Scientist: The target is a carboxypeptidase regulatory-like domain-containing protein from Pseudomonadota: MSHACRLLPRGFFAALALAASAHASAVGPDAAAPEVRFQHEIAYVSGGVGSDERDAMRAMARRFNVRLNVVSASTGEALSDVDVSVADDRGKLRLRVRTEGPLLYMRLPRGHYQITVAYRGAMQTVNVSAGAQPVDAVVRLRTEPGPDEWLLCQRGCPRAGARPTAR

The starting nanobody, numbered sequentially along its chain, is: EVQLLESGGGEVQPGGSLRLSCAASGFIFSDRTMHWYRQAPGKQREWVSTITSDGITFYASSVKGRFTISRDNAKNTLYLQMSSLRAEDTAVYYCAKMSDSDDIDLQTYYWGQGTLVTVKP

Co-folded model of the target and the binder:
Amino acid sequence: MSHACRLLPRGFFAALALAASAHASAVGPDAAAPEVRFQHEIAYVSGGVGSDERDAMRAMARRFNVRLNVVSASTGEALSDVDVSVADDRGKLRLRVRTEGPLLYMRLPRGHYQITVAYRGAMQTVNVSAGAQPVDAVVRLRTEPGPDEWLLCQRGCPRAGARPTAR
Amino acid sequence: EVQLLESGGGEVQPGGSLRLSCAASGFIFSDRTMHWYRQAPGKQREWVSTITSDGITFYASSVKGRFTISRDNAKNTLYLQMSSLRAEDTAVYYCAKMSDSDDIDLQTYYWGQGTLVTVKP
Repeated sequence: MSHACRLLPRGFFAALALAASAHASAVGPDAAAPEVRFQHEIAYVSGGVGSDERDAMRAMARRFNVRLNVVSASTGEALSDVDVSVADDRGKLRLRVRTEGPLLYMRLPRGHYQITVAYRGAMQTVNVSAGAQPVDAVVRLRTEPGPDEWLLCQRGCPRAGARPTAR
Repeated sequence: EVQLLESGGGEVQPGGSLRLSCAASGFIFSDRTMHWYRQAPGKQREWVSTITSDGITFYASSVKGRFTISRDNAKNTLYLQMSSLRAEDTAVYYCAKMSDSDDIDLQTYYWGQGTLVTVKP
């Protein structure tokens, strides 16, 4: 069961001030902190929206042996709400998650995996070997401009077949 | 049949310590990730701590630094060492193992009966 993602930190002060209420506003756990979750034997955590989450992810990174960062190939922008699937070398689906930030850290049993990321019609697959040494991977997801972006280039498209727009 | 039997609960003063145990049977314990959850009166069951089959530990932020999860694979036993106990730690504590379903969308747990921990004011 996930922690309530709606807990809002009021600051980093002592929890004692709110021990009598239904929610804590205290120095200690942040309500916005990324939460470790489990599917079968696989621990994972997603986050990294903003510096606080990025710091929290960094603090727990050593517990995960496969660590993804998903960005737009064209703009370099961090992407969240990305659908990620992890299959083992027998094709069995081991993890399916929608990310909650550009980072997804996983602890995978030793072995070889195919990781598929999908976002707004774009899809990319990478192969990783999970083991004792962590793998850090940046997945640069190529998103293509929509057809209407091309049609909306009415006033001065540089040439016939205007170049794809970076996202 | 999977069986999980918690023990070690009781009453303790604030700042005190307790050690919970969970005797496991009906599966290959050394191959499985094991969890502790707790449920305070009137609240939803919440995750406390996890230990993987290869010994990697995870803790809820509310207990990190005060609780230590461990396992003894030779004894098929999961432990939770609790220290610096506070009133908010009062809860029924449950040992848990995730089911072996092949359907990744169907993830259920086997639970023990629970053991009550009461931290007296």

Colleague: All structures and binding changes here are computational predictions, unconfirmed by measurement.

Scientist: What does D54→P in the binder's CDR2 do?

Colleague: It is predicted to diminish binding greatly. D54 forms a salt bridge with target R107, and the mutant has no reliable bound structure. Proline removes the charge and restricts the backbone, and either could matter.

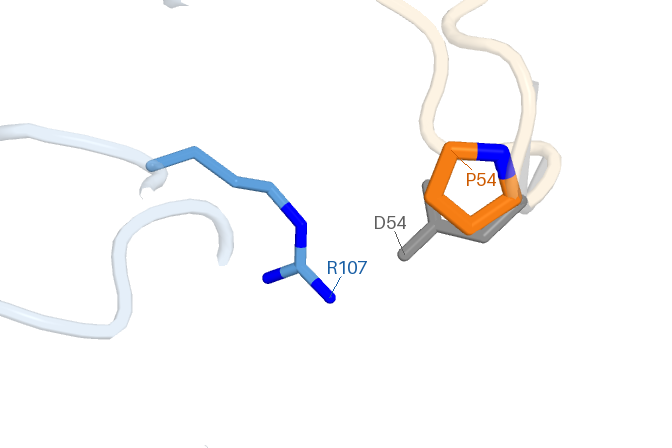
D54→P near target R107, laid onto the earlier pose, with the old side chain gray, the new one orange and the target blue. Dashes in these pictures mark polar contacts in a single prediction; the text goes by what most predictions agree on, which may be fewer bonds.

Scientist: How about D31→L/D103→S?

Colleague: That is expected to hurt badly. D31 in CDR1 only grazes target E41, and D103 in CDR3 only grazes target H40, yet the mutant cannot be placed with confidence. Such faint contacts don't explain the loss.

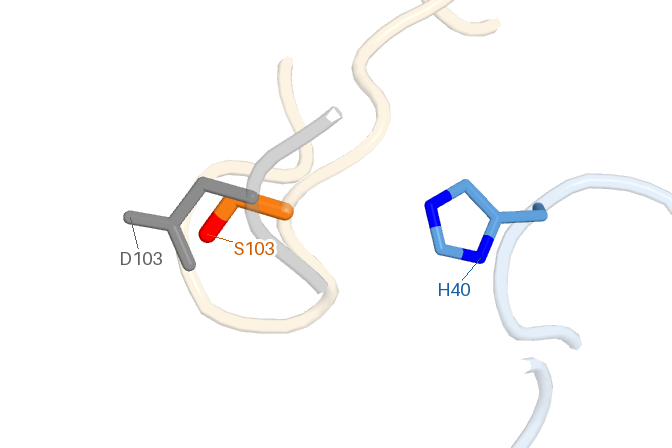
D103→S beside target H40.

Scientist: And T33→R/S101→G?

Colleague: The pair is predicted to be strongly deleterious. T33 in CDR1 hydrogen-bonds to target E41 through both backbone and side chain, while S101 in CDR3 makes a backbone hydrogen bond to target H40. The mutant's contacts are uncertain. Arginine may be too bulky despite its complementary charge, or glycine may loosen CDR3.

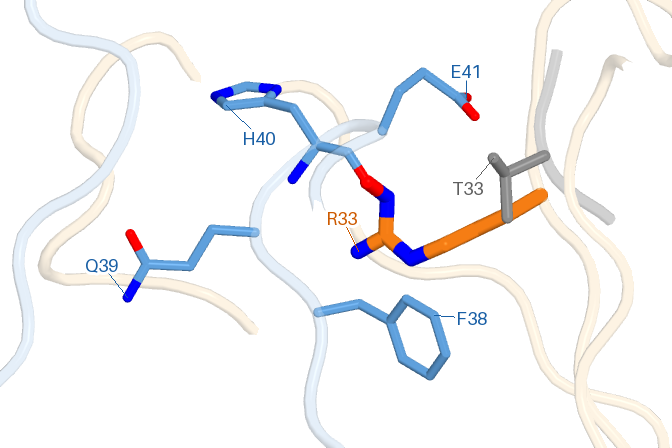
T33→R with target F38, Q39, H40 and E41.

Scientist: What happens with R32→H/D54→W?

Colleague: It is predicted to be very harmful. R32 in CDR1 lies against target E41 and forms a salt bridge with it, while D54 pairs with target R107. No dependable pose emerges, plausibly because neither replacement preserves its charge pair.

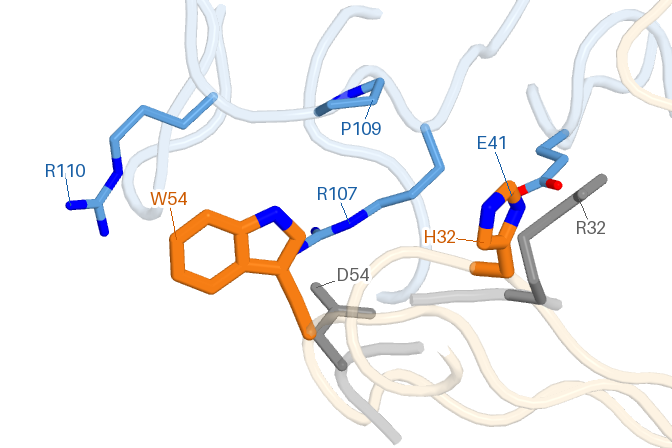
R32→H/D54→W with target E41, R107, P109 and R110.

Scientist: What about F58→Y/D103→A?

Colleague: This mutant is expected to hurt. F58 in CDR2 nestles among target V36, F38, A43, R63 and F64. Tyrosine keeps those neighbours and adds a hydrogen bond to the R63 backbone, and A103 still brushes target H40, but the pose shifts. The contacts don't explain the decline, though they show that an extra hydrogen bond guarantees no gain.

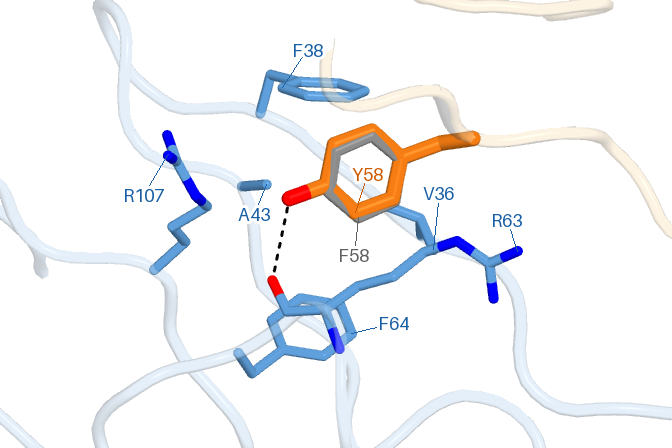
F58→Y among target V36, F38, A43, R63 and F64, with the old binder laid onto the new pose.

Scientist: And D54→N alone?

Colleague: It is predicted to diminish binding sharply, leaving no trustworthy pose. Asparagine is close to aspartate in size but cannot form the salt bridge with target R107. That suggests the negative charge itself matters, which also fits the proline and tryptophan mutants.

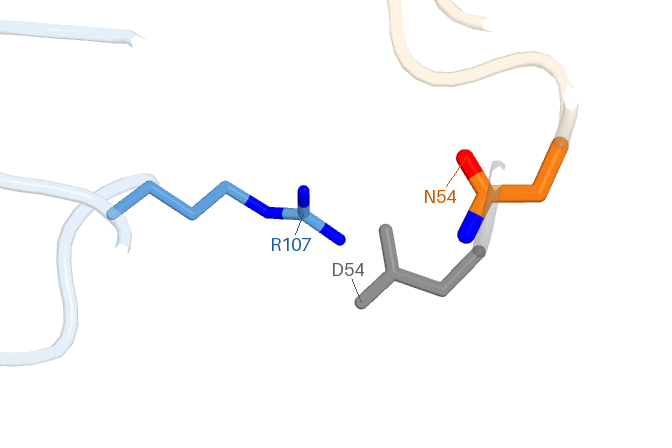
D54→N beside target R107.

Scientist: How does T50→W/Q107→W fare?

Colleague: It is expected to hurt severely. T50 in CDR2 rests against target F38. The binder's Q107, in CDR3, contacts target Q39 and H40 and hydrogen-bonds to the H40 backbone. The mutant's placement is unresolved; perhaps one or both tryptophans are too large.

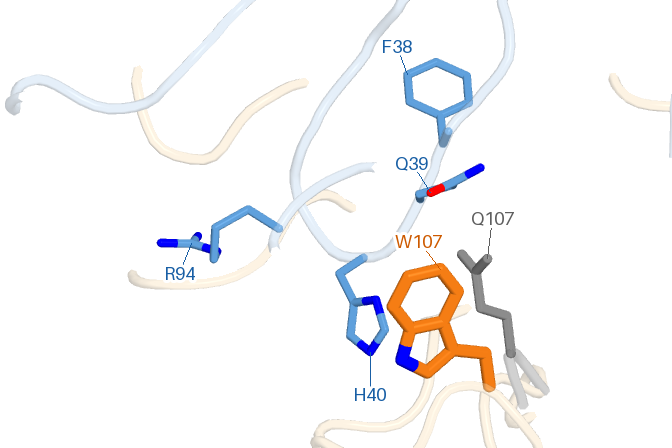
Q107→W laid onto the earlier pose, with target F38, Q39, H40 and R94.

Scientist: What does I56→L/F58→T do?

Colleague: It is predicted to be highly deleterious. I56 in CDR2 leans on target R63 and R107, and F58 covers the largely hydrophobic patch around target F38 and F64. No convincing complex remains. Threonine probably covers too little of that patch, although leucine's different branching could contribute.

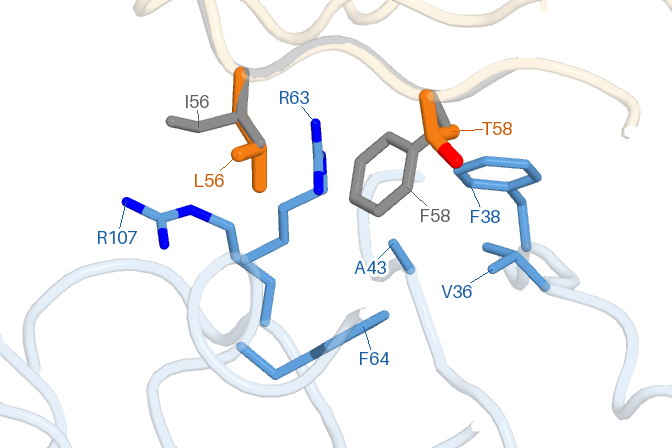
I56→L/F58→T laid onto the earlier pose, with target V36, F38, A43, R63, F64 and R107.

Scientist: And D54→N/F58→S?

Colleague: That is predicted to be very harmful, with no reliable pose. It removes both the charge facing target R107 and the ring against the hydrophobic patch. D54→N already does badly alone, so serine's share is unclear.

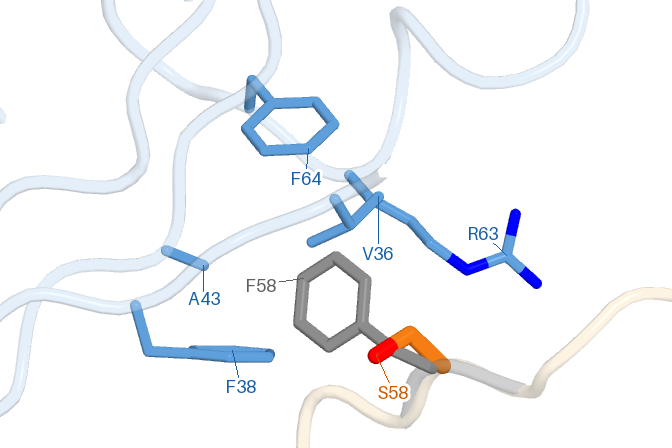
F58→S laid onto the earlier pose, with target V36, F38, A43, R63 and F64.

Scientist: What about S99→E/L106→V in CDR3?

Colleague: It is predicted to boost binding and replaces the starting nanobody as the best design so far. S99 skims target H40, whereas E99 has no lasting target contact. Conversely, L106 has no stable contact, while V106 lightly meets H40. The pose shifts, so the loop may sit more favourably, but these small contacts don't explain the gain.

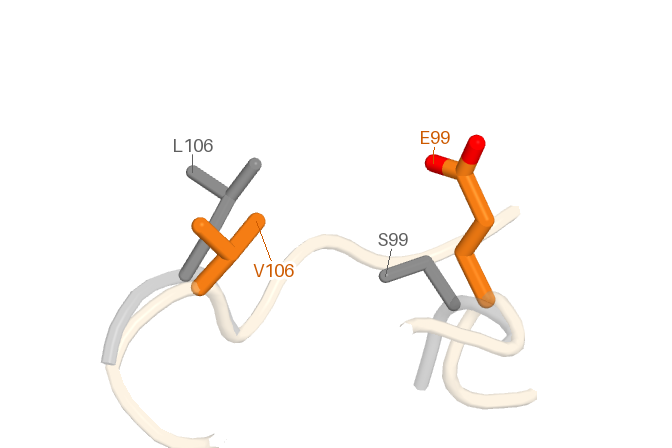
S99→E/L106→V, with no target residue close enough to be drawn.

Scientist: On that background, what does R32→E/I104→T do?

Colleague: It is expected to hurt greatly. R32 pairs with target E41. I104 in CDR3 fits against target H40, L93, R94 and L95 and makes a backbone hydrogen bond to H40. The mutant cannot be positioned reliably. Glutamate may repel target E41, and threonine offers less hydrophobic surface than isoleucine.

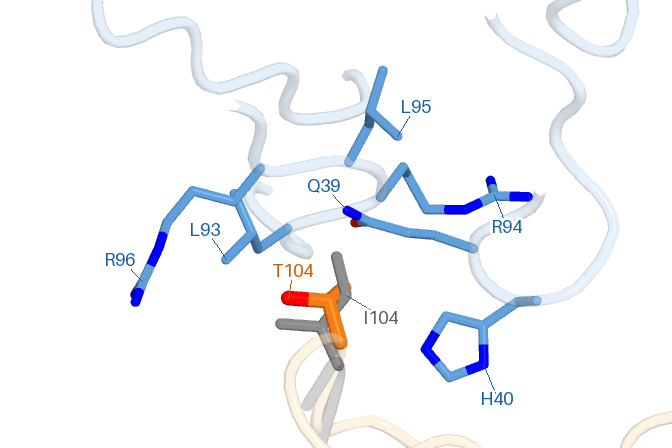
I104→T with target Q39, H40 and L93 through R96.

Scientist: And D54→Q/I104→H?

Colleague: This pair is predicted to diminish binding steeply, and its bound arrangement is uncertain. Glutamine gives up the salt bridge to target R107, while histidine's polar ring may suit the surface around target L93 and L95 poorly. The two effects can't be separated.

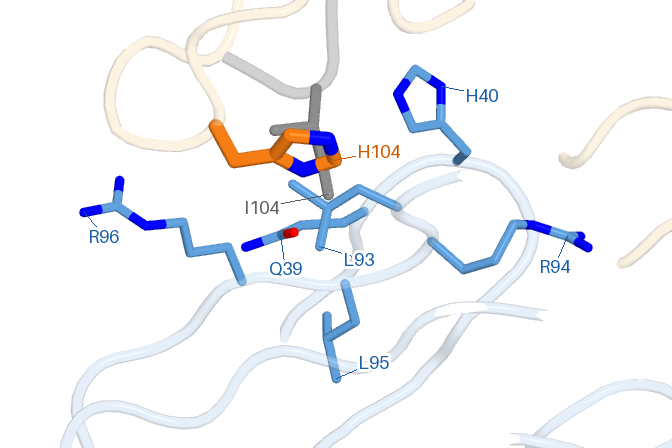
I104→H with target Q39, H40 and L93 through R96.

Scientist: What happens with T33→L?

Colleague: It is predicted to be beneficial and joins the best design so far. Leucine keeps the backbone hydrogen bond to target E41 and trades threonine's side-chain hydrogen bond for packing against that residue. The hydroxyl therefore seems dispensable. Given the earlier arginine mutant, moderate nonpolar bulk may be what fits.

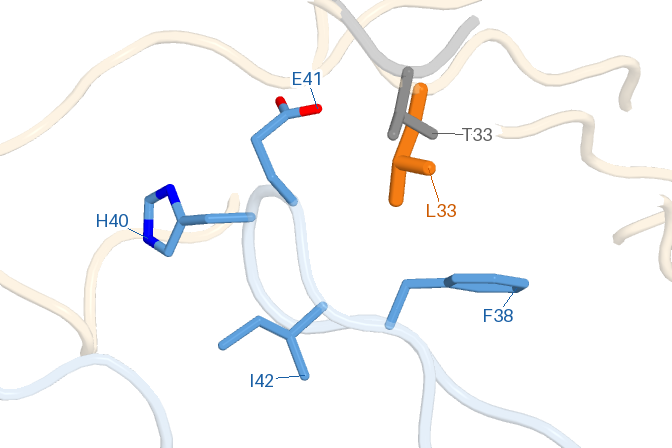
T33→L with target F38, H40, E41 and I42.

Scientist: How about T52→E/M98→I?

Colleague: That is expected to help, and both mutations carry forward. T52 in CDR2 hardly reaches target R107, whereas E52 lies along it and forms a salt bridge. In CDR3, M98 contacts target Q39 and H40, while I98 contacts H40 and E41. The binder's Q107 also regains its hydrogen bond to the H40 backbone. The added charge pair is a plausible cause, but neither mutation appears alone.

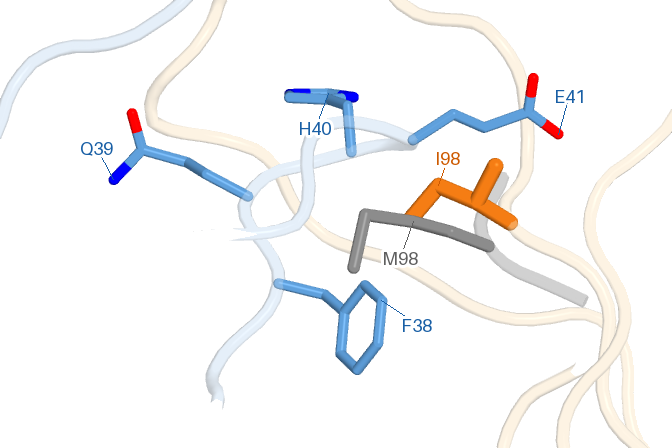
M98→I with target F38, Q39, H40 and E41.

Scientist: And D105→E/Q107→F in CDR3?

Colleague: It is predicted to be harmful, so the best design so far stands. E105 preserves the salt bridge that D105 makes with target R96. F107 still touches target H40 but loses glutamine's contact with target Q39 and its hydrogen bond to the H40 backbone. Those losses may be responsible, though the longer acid could also matter.

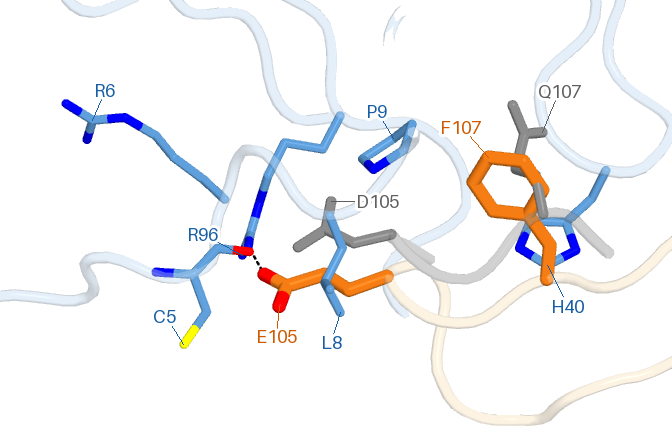
D105→E/Q107→F with target C5, R6, L8, P9, H40 and R96, the old binder laid onto the new pose.

Scientist: Which design is best overall?

Colleague: The one carrying T33→L/T52→E/M98→I/S99→E/L106→V, a combination predicted to boost binding greatly over the start, with a confidently modelled interface: EVQLLESGGGEVQPGGSLRLSCAASGFIFSDRLMHWYRQAPGKQREWVSTIESDGITFYASSVKGRFTISRDNAKNTLYLQMSSLRAEDTAVYYCAKIEDSDDIDVQTYYWGQGTLVTVKP

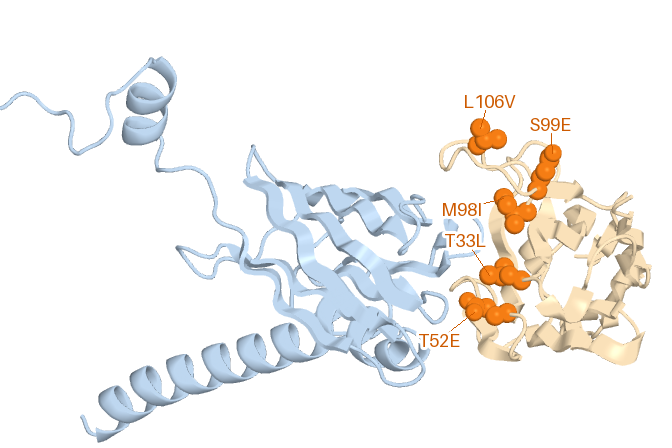
The final complex, with the target pale blue, the binder pale orange and side chains that differ from the start as orange spheres.

Scientist: So what does this target want from a binder?

Colleague: The predictions favor complementary charges: acids at binder positions 52 and 54 for target R107, aspartate at 105 for target R96, and arginine at 32 for target E41. The evidence is clearest for D54.

They also favor covering target F38, which binder L33, H35, W47, T50 and F58 surround, with phenylalanine at 58 spanning the wider hydrophobic patch. Aliphatic side chains appear to suit binder position 33 against target E41, 98 against H40 and E41, and 104 against L93 through L95. Target H40 takes backbone hydrogen bonds from binder I104 and V106, and its own backbone bonds to binder Q107.

The predictions argue against removing the charge at binder position 54. More tentatively, since these mutations come in pairs, they discourage replacing R32, shrinking F58, making I104 polar, putting arginine at 33, placing large aromatics at 50 or 107, and removing the acids at 31 and 103.